Designing a minibinder against a bacterial nucleoside 2-deoxyribosyltransferase

We start with an 88-residue helical minibinder, modelled with three of its helices against a bacterial nucleoside 2-deoxyribosyltransferase. The structures and binding effects we discuss are all model predictions, and experiments might tell a different story.

Here is the target: MKRIYLASPLGFATSTMAFMGDLVAALEPIVAVENPWDKTEFSEAILACSTIDSYAERIAKLEAINFEIGRSNTEMIDRSDAVFAVLDGVDVDSGTAAEIGYAFGTGKKVYGIRTDFRLAGDNLGSTVNLQIEYFIHASGGRIVSTVDDLVECGRELSSSLA

And here is the starting design: GKKINLTKKQRKFLRRFVKVLERYISEDGPNIPEAEMLLFGFAMFISSIGAKEPEVAEIYVRRMGEAGGSTKSMLEAAKKAAEEILSR

Co-folded model of the target and the binder:
């Protein structure tokens, strides 16, 4: 079974949490999903920092946890066959954009889903930031507008021997 | 209410989370970066179980949707979400 990394800001917003669940449920029959929002050890580590009396120590530990989250996300991308990126929002989330760039640079195919009708591109002819669009298409992927079409991207990935 | 299947570890996390939020809400002005990190950790926790326990995600979305734009209102909404999940 092919493995994908789900690059998304969906856990940050209350309105998008349910959508993230729908995406994972739709994709799991077809591909193995690496969802960075599933890492409970980071939730526990963050909560544990609240017991530290020193503000400076709490911030230092939270910074270290943030670096570990970044390293963990990188490892998930590295072991994945492709990245599936959620592009919704007024702008594409900066963390998602960075992960798209990393995935392209390390030879991963990138697919995008944008259900947001608002244009996020800075230039005419672009739906989202022109660099993000380029990376997705140059990787051999594409941007789709529905969950069903993203599921079809997953079927295409699963049928690939490469 | 409807029963939610949480492990002992998950219930312990939620109880601890509620106590931490009670302290932050009762203090004069929570430190905004710390509060945002706590909310981030809560969102990760909810996401980790919401795929298998869809009522958890529903409670989170509904309660957080009641929040105003302020950090304090988001902390209060998160506390209510955790309490409702624990009550199920």
């Amino acid at each position: 079974m092919k493995r994908i990394y789900l690059a998304s800001p969906l856990g940050f917003a209350t309105s998008t949490m349910a959508f993230m669940g729908d995406l994972v449920a739709a994709l799991e029959p077809i591909v193995a999903v690496e969802n960075p929002w599933d890492k409970t050890e980071f939730s526990e580590a963050i909560l544990a920092c609240s017991t530290i009396d020193s503000y400076a120590e709490r911030i230092a530990k939270l910074e270290a946890i943030n670096f570990e989250i970044g390293r963990s996300n990188t490892e998930m991308i590295d072991r994945s066959d492709a990245v599936f990126a959620v592009l919704d929002g007024v702008d594409v989330d900066s963390g998602t954009a960075a992960e798209i760039g990393y995935a392209f640079g390390t030879g991963k195919k990138v697919y995008g889903i944008r259900t947001d009708f608002r244009l996020a591109g800075d230039n005419l002819g672009s739906t989202v930031n022109l660099q993000i669009e380029y990376f997705i298409h140059a990787s051999g992927g594409r941007i789709v507008s529905t969950v069903d079409d993203l599921v079809e991207c997953g079927r295409e990935l699963s049928s690939s021997l490469a | 209410g409807k029963k939610i299947n949480l492990t002992k570890k998950q219930r312990k996390f939620l109880r601890r989370f509620v106590k931490v939020l009670e302290r932050y809400i009762s203090e004069d002005g929570p430190n905004i970066p710390e509060a945002e990190m706590l909310l981030f950790g809560f969102a990760m926790f909810i996401s980790s179980i919401g795929a298998k326990e869809p009522e958890v995600a529903e409670i989170y979305v509904r309660r957080m949707g009641e929040a105003g734009g302020s950090t304090k209102s988001m902390l209060e909404a998160a506390k209510k979400a955790a309490e409702e999940i624990l009550s199920r």

The binder's second helix runs through the middle of the site, where its F40 and M44 meet a largely aromatic patch of the target, including F12, W37 and F42. Its first helix lies along target L47, and its third covers target T14 and M17. Each round alters the best design so far, which we call the reference, and is judged against it.

We begin with V20→L in the binder's first helix, where valine rests on target L47 and S50. The variant scores below the reference and is set aside. It has no reliable docked position, so we can only infer that the longer leucine crowds a close fit between helices.

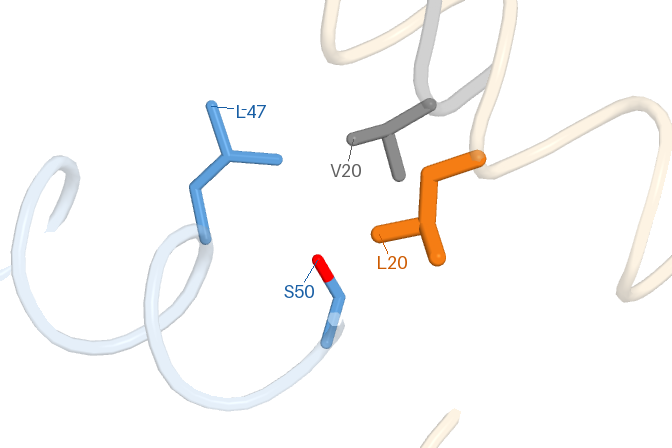
V20→L beside target L47 and S50, with the old side chain in gray, the new one in orange and target residues in blue. These views use one predicted model apiece and draw its polar contacts as dashes; only those that persist from model to model count as bonds in the text.

Round two combines F40→Y, G41→L and A43→N in the second helix. Binder F40 sits among target F12, W37, I46 and I69, while G41 grazes target S43 and I46, and A43 grazes target G11, M17 and W37. Together they are predicted to diminish binding sharply, and we keep the reference. The pose becomes uncertain. Added bulk or buried polar groups could be responsible, but we cannot single out a replacement.

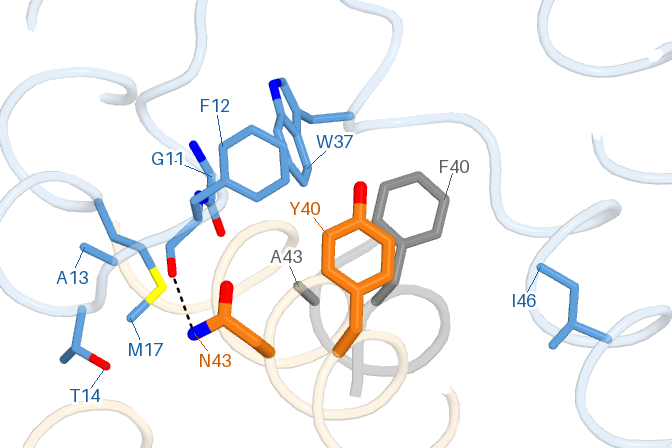
F40→Y and A43→N, with target residues including G11, F12, M17, W37 and I46.

Next comes L38→K, at a second-helix leucine that only brushes target I46 and L47. This design ranks far lower and is dropped. The model cannot place it with confidence. Lysine probably brings charge into a greasy seam, so even a lightly touching residue may need to be nonpolar.

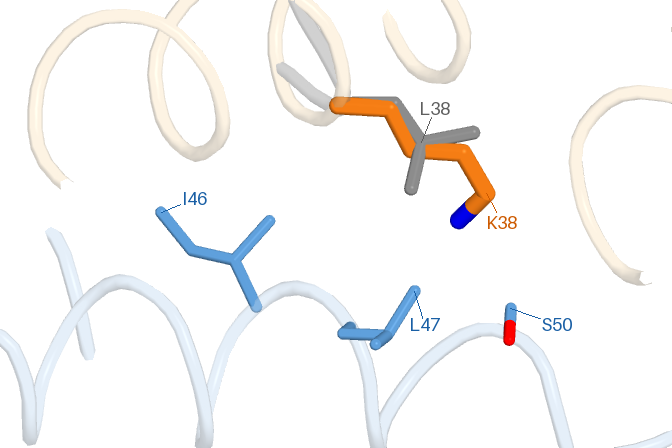
L38→K laid onto the earlier design's pose, near target I46, L47 and S50.

Round four pairs S47→R with V61→Y. Binder S47 lies against target M17 and W37 and hydrogen-bonds to the W37 backbone, and V61, in the third helix, touches target T14. We get what is expected to be a weaker binder, so neither is kept. No dependable pose emerges. Both new side chains are much larger, and either might hold the surfaces apart.

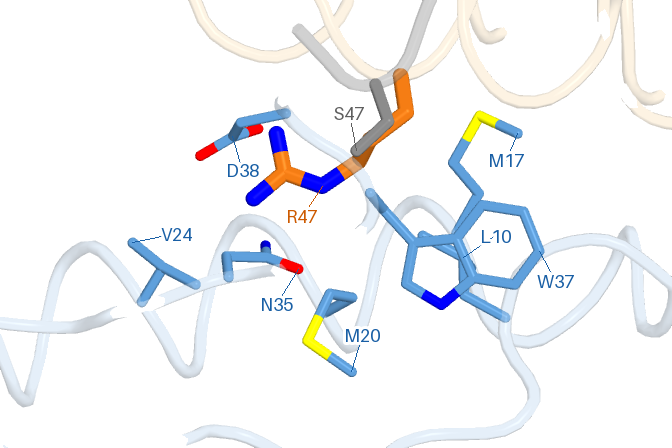
S47→R among target residues including M17, M20, W37 and D38.

Now take M64→V, where the third-helix methionine leans on target T14. The prediction is essentially unchanged, and the reference stands. Valine reaches T14 too, which suggests that this contact does not require methionine's length.

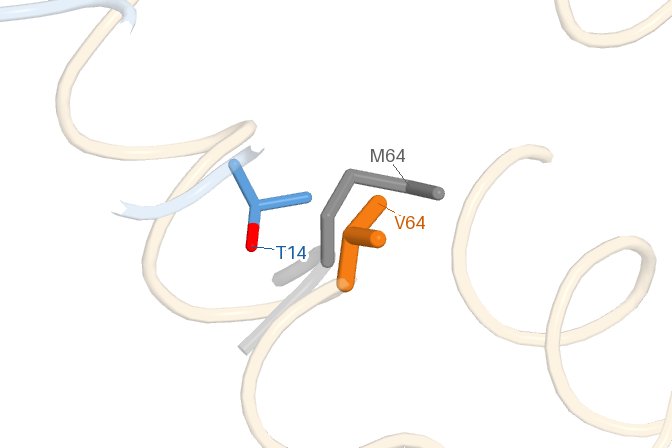
M64→V next to target T14.

Round six brings F13→M and G41→A. In the first helix, binder F13 covers target S43, E44 and L47; G41 has just its faint contact with target S43 and I46. The pair is predicted to boost binding and becomes the reference. Methionine retains E44 and L47, while alanine now sits firmly against S43 and I46. Its methyl group may fill a small gap, and alanine favors a helix more than glycine does, but we cannot divide the credit.

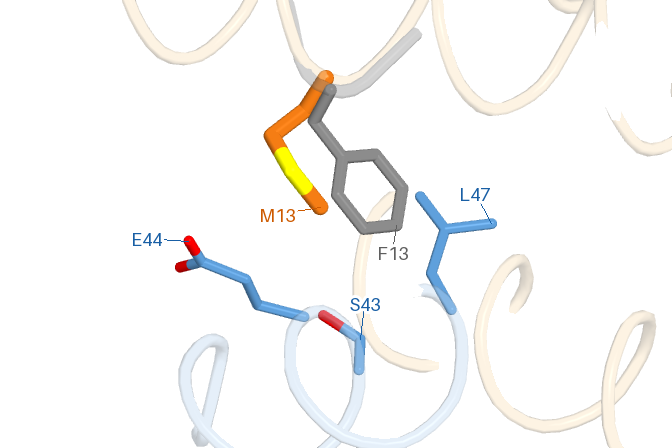
F13→M with target S43, E44 and L47.

We turn to F45→I, at a second-helix ring that scarcely reaches target S43. The replacement is predicted to destabilize the complex, and we leave it behind. Isoleucine does pack against S43, and the backbone of binder A41 gains a hydrogen bond to that serine. However, binder M13 loses target L47 and binder Y60 loses target T14. The local gain seems to cost contacts elsewhere.

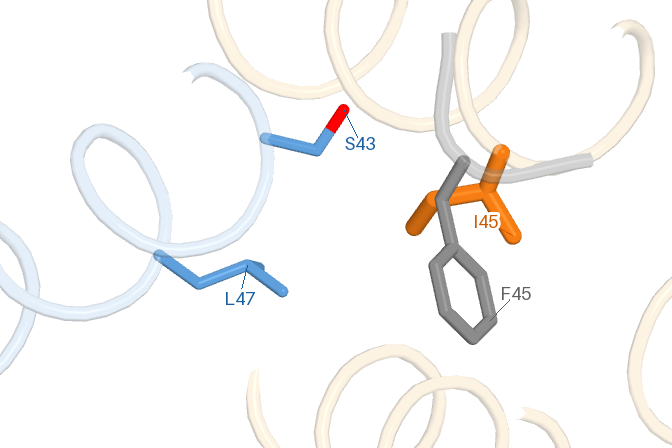
F45→I near target S43 and L47.

In round eight we have L38→M and A43→F. Binder L38 is just within reach of target L47, and A43 of target G11 and M17. The result ranks level with the reference, which stays. Yet methionine now meets target I46, the new ring meets target M17, M20 and W37, and binder F40 picks up target L10. There is room for these side chains, but the extra contacts do not explain the flat outcome.

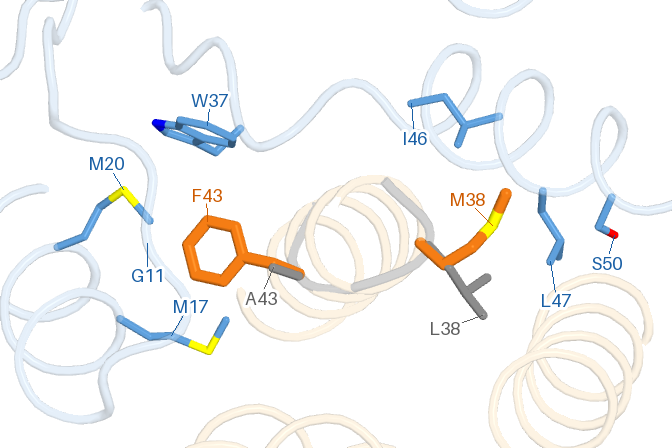
A43→F and L38→M, with target residues including M17, M20, W37 and I46.

Round nine combines F17→A, F40→Y and S48→Y. Binder F17 lies on target L47, F40 occupies its hydrophobic pocket, and S48 skims target W37, D38 and T40. The combination scores far below the reference and goes no further. Its placement is unreliable. Uncovering L47 is one plausible cause, and crowding the target's loop with tyrosine is another.

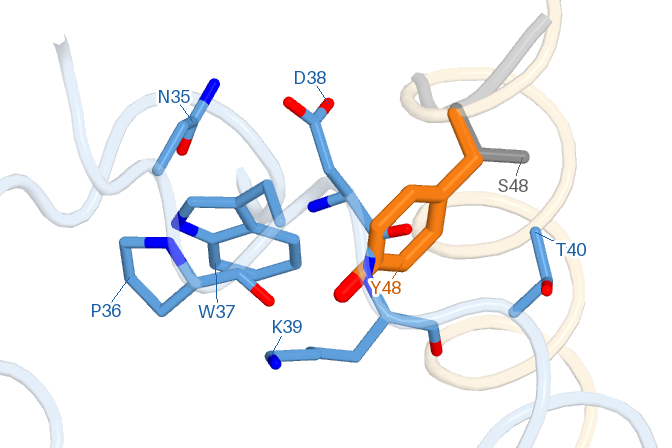
S48→Y laid onto the earlier design's pose, beside the target stretch from N35 to T40.

Then we have A41→G with A57→K. Binder A41 nestles against target S43 and I46, and A57, in the third helix, lightly touches target M17. A much weaker binder is expected, so both alanines stay. There is no trustworthy pose to inspect. The starting design docked with glycine at 41, which casts some suspicion on the lysine, although the lost methyl group may matter too.

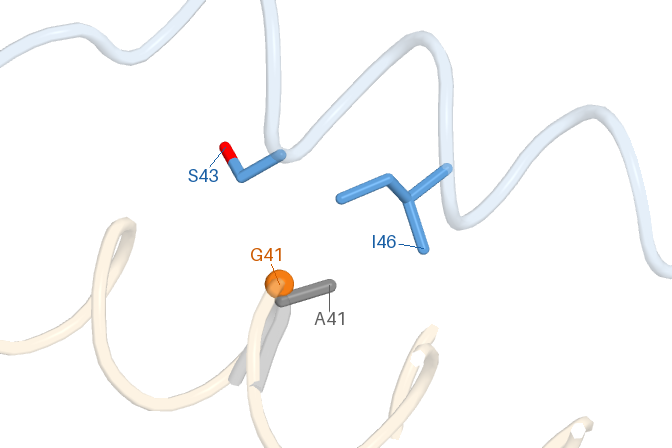
A41→G with target S43 and I46.

Round eleven is F17→L alone, replacing the binder's ring over target L47. It is predicted to destabilize the complex severely, and is discarded. The model no longer settles on a pose. Since leucine is also hydrophobic, the position probably needs the reach or flat face of an aromatic ring. That would fit the alanine in round nine as well.

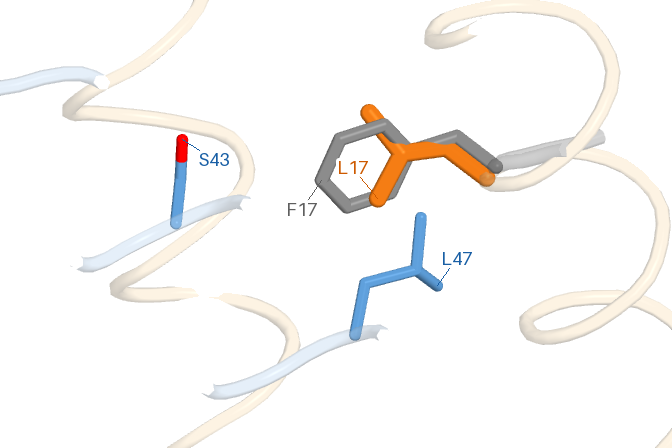
F17→L with target S43 and L47.

Next is V61→G, at the binder valine that presses on target T14. This variant ranks higher, and we carry it forward as the reference. Glycine makes hardly any contact with T14. Removing the side chain may let the binder settle closer, a benefit apparently worth glycine's usual cost in a helix.

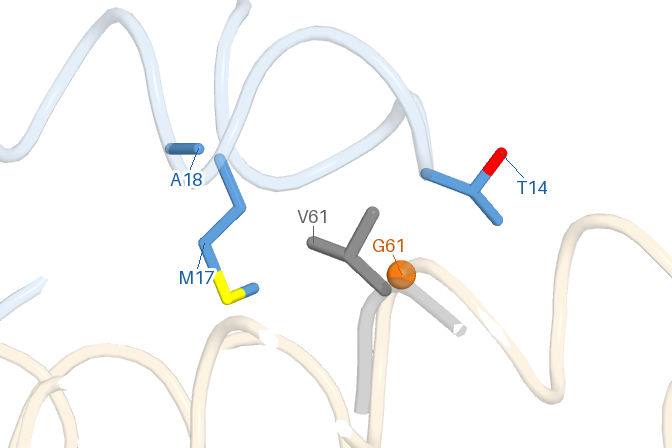
V61→G near target T14, M17 and A18.

Round thirteen takes F40→Y by itself, in the pocket formed by target F12, W37, I46 and I69. It scores about the same, and we retain phenylalanine. Tyrosine holds W37 and I46 but gives up F12 and I69. The hydroxyl seems tolerable, so the large drops in rounds two and nine more likely involve the accompanying replacements, though the reference was different then.

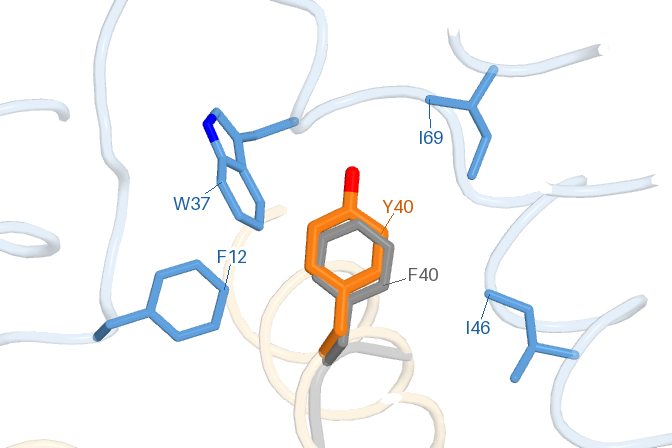
F40→Y among target F12, W37, I46 and I69.

Round fourteen joins R16→A, F17→Y and F45→L. Binder R16 and F17 both contact target L47, while F45 is at the fringe of target S43. The set is predicted to stabilize the complex, giving us a new reference. Tyrosine keeps L47 and hydrogen-bonds to target S43, including its backbone. The new alanine only grazes L47, and the leucine only grazes target T40 and S43.

Elsewhere, binder M13 shifts from target L47 to S43, binder A41 trades its packing on S43 for a backbone hydrogen bond, and binder S47 gains a hydrogen bond to target D38. Binder A57 loses its contact with target M17. A ring that also offers a polar anchor is an appealing explanation, but the tyrosine is never tried alone.

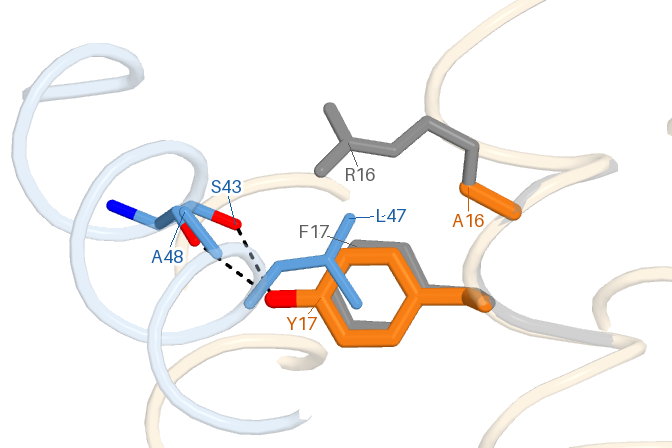
F17→Y and R16→A with target S43, L47 and A48.

Now consider G61→V, at the binder glycine that is almost clear of target T14. Restoring valine is predicted to diminish binding, so glycine remains. Valine touches target T14 and M17, but binder S47 loses both M17 and its hydrogen bond to the target W37 backbone. This agrees with round twelve: bulk here may prop the interface open.

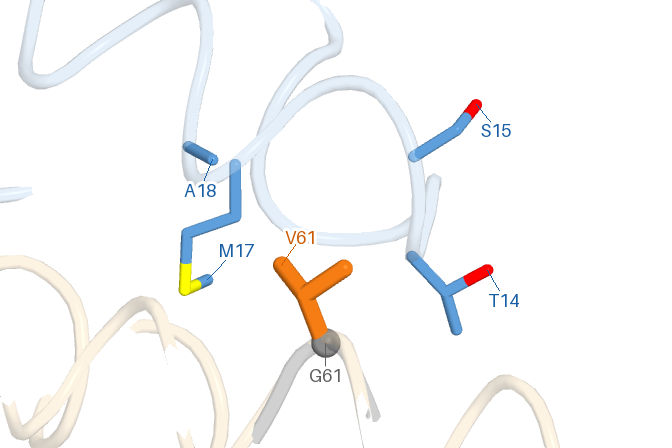
G61→V with target T14, S15, M17 and A18.

Round sixteen makes A41→V, A43→L and M44→R in the second helix. Binder A41 touches target I46 and bonds through its backbone to target S43, A43 sits on target G11, and M44 lies across target W37, K39 and F42. The design falls far below the reference in rank and is not kept. No convincing pose is found. Arginine could be a poor match for aromatic rings beside a lysine, or valine could crowd position 41; the causes remain entangled.

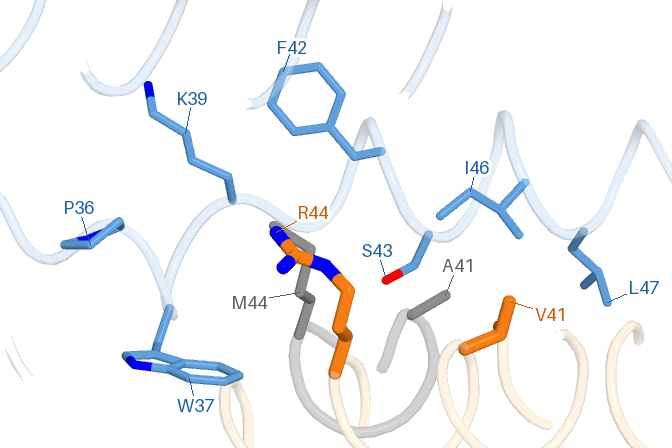
M44→R and A41→V, with target residues including W37, K39, F42, S43 and I46.

We move to E34→D. This second-helix glutamate rests on target Y55 and forms a salt bridge with target R58. The variant scores below the reference, and we stay with glutamate. Aspartate preserves the salt bridge but loses Y55, so length appears to matter along with charge.

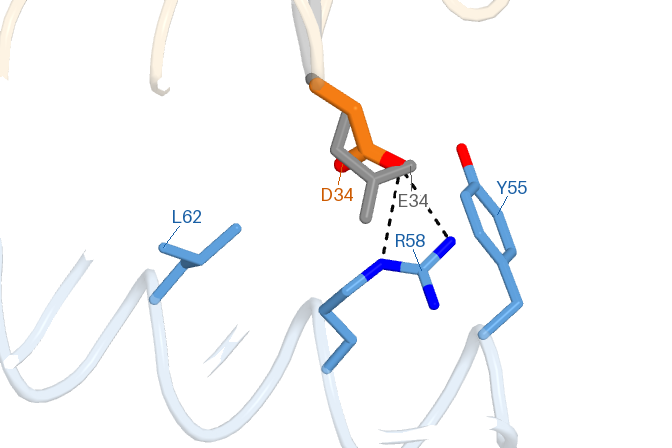
E34→D with target Y55, R58 and L62.

Round eighteen is F42→H, at a second-helix residue of the binder that has only a glancing contact with target S43. It is expected to be a far weaker binder, and the reference holds. Histidine makes no lasting contact with the target, and binder S47 loses its hydrogen bond to the target W37 backbone. The phenylalanine may support the binder's own fold, though the interface contacts cannot establish that.

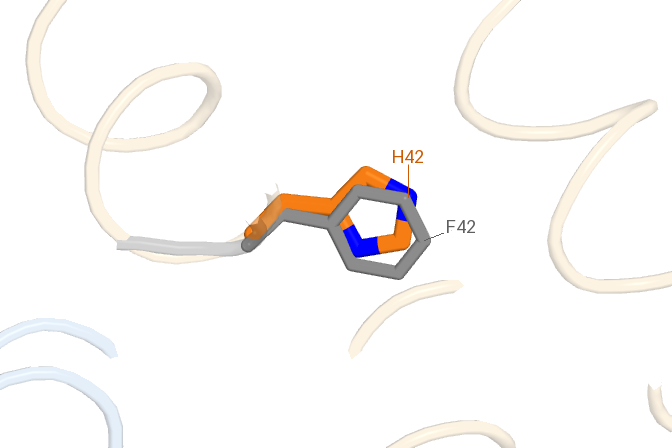
F42→H, with no target residue close enough to be drawn.

The best design overall is therefore the one from round fourteen, carrying F13→M, R16→A, F17→Y, G41→A, F45→L and V61→G. It ranks far higher than the start, and its interface is predicted with confidence.

Here is its sequence: GKKINLTKKQRKMLRAYVKVLERYISEDGPNIPEAEMLLFAFAMLISSIGAKEPEVAEIYGRRMGEAGGSTKSMLEAAKKAAEEILSR

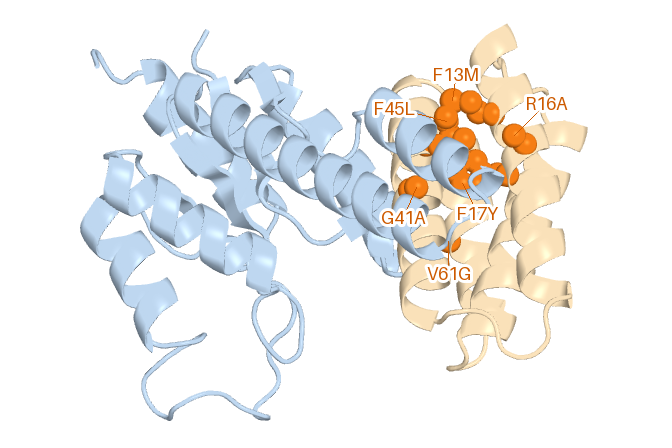
The whole final complex, with the target in pale blue, the binder in pale orange and side chains that differ from the start as orange spheres.

So what does this target want? The predictions favor a hydrophobic center, with an aromatic ring at binder position 40 against target W37 and I46, and methionines at 37 and 44 alongside it. They favor another ring at binder position 17 over target L47, where tyrosine can also bond to target S43. Around these, the preferred design has polar anchors: binder S47 to target W37 and D38, binder R23 to the target S50 backbone, binder K9 to target E44, and a glutamate at binder position 34, long enough to reach both target R58 and Y55.

Where the surfaces come close, the predictions favor small residues in the binder: valine over leucine at 20, glycine over valine at 61, and, less certainly, alanine at 41. They argue against a charge at 38, the loss of the ring at 17, isoleucine at 45 and histidine at 42. They also caution against adding bulk merely to gain contacts, because a side chain that touches more of this target can loosen the modelled fit elsewhere.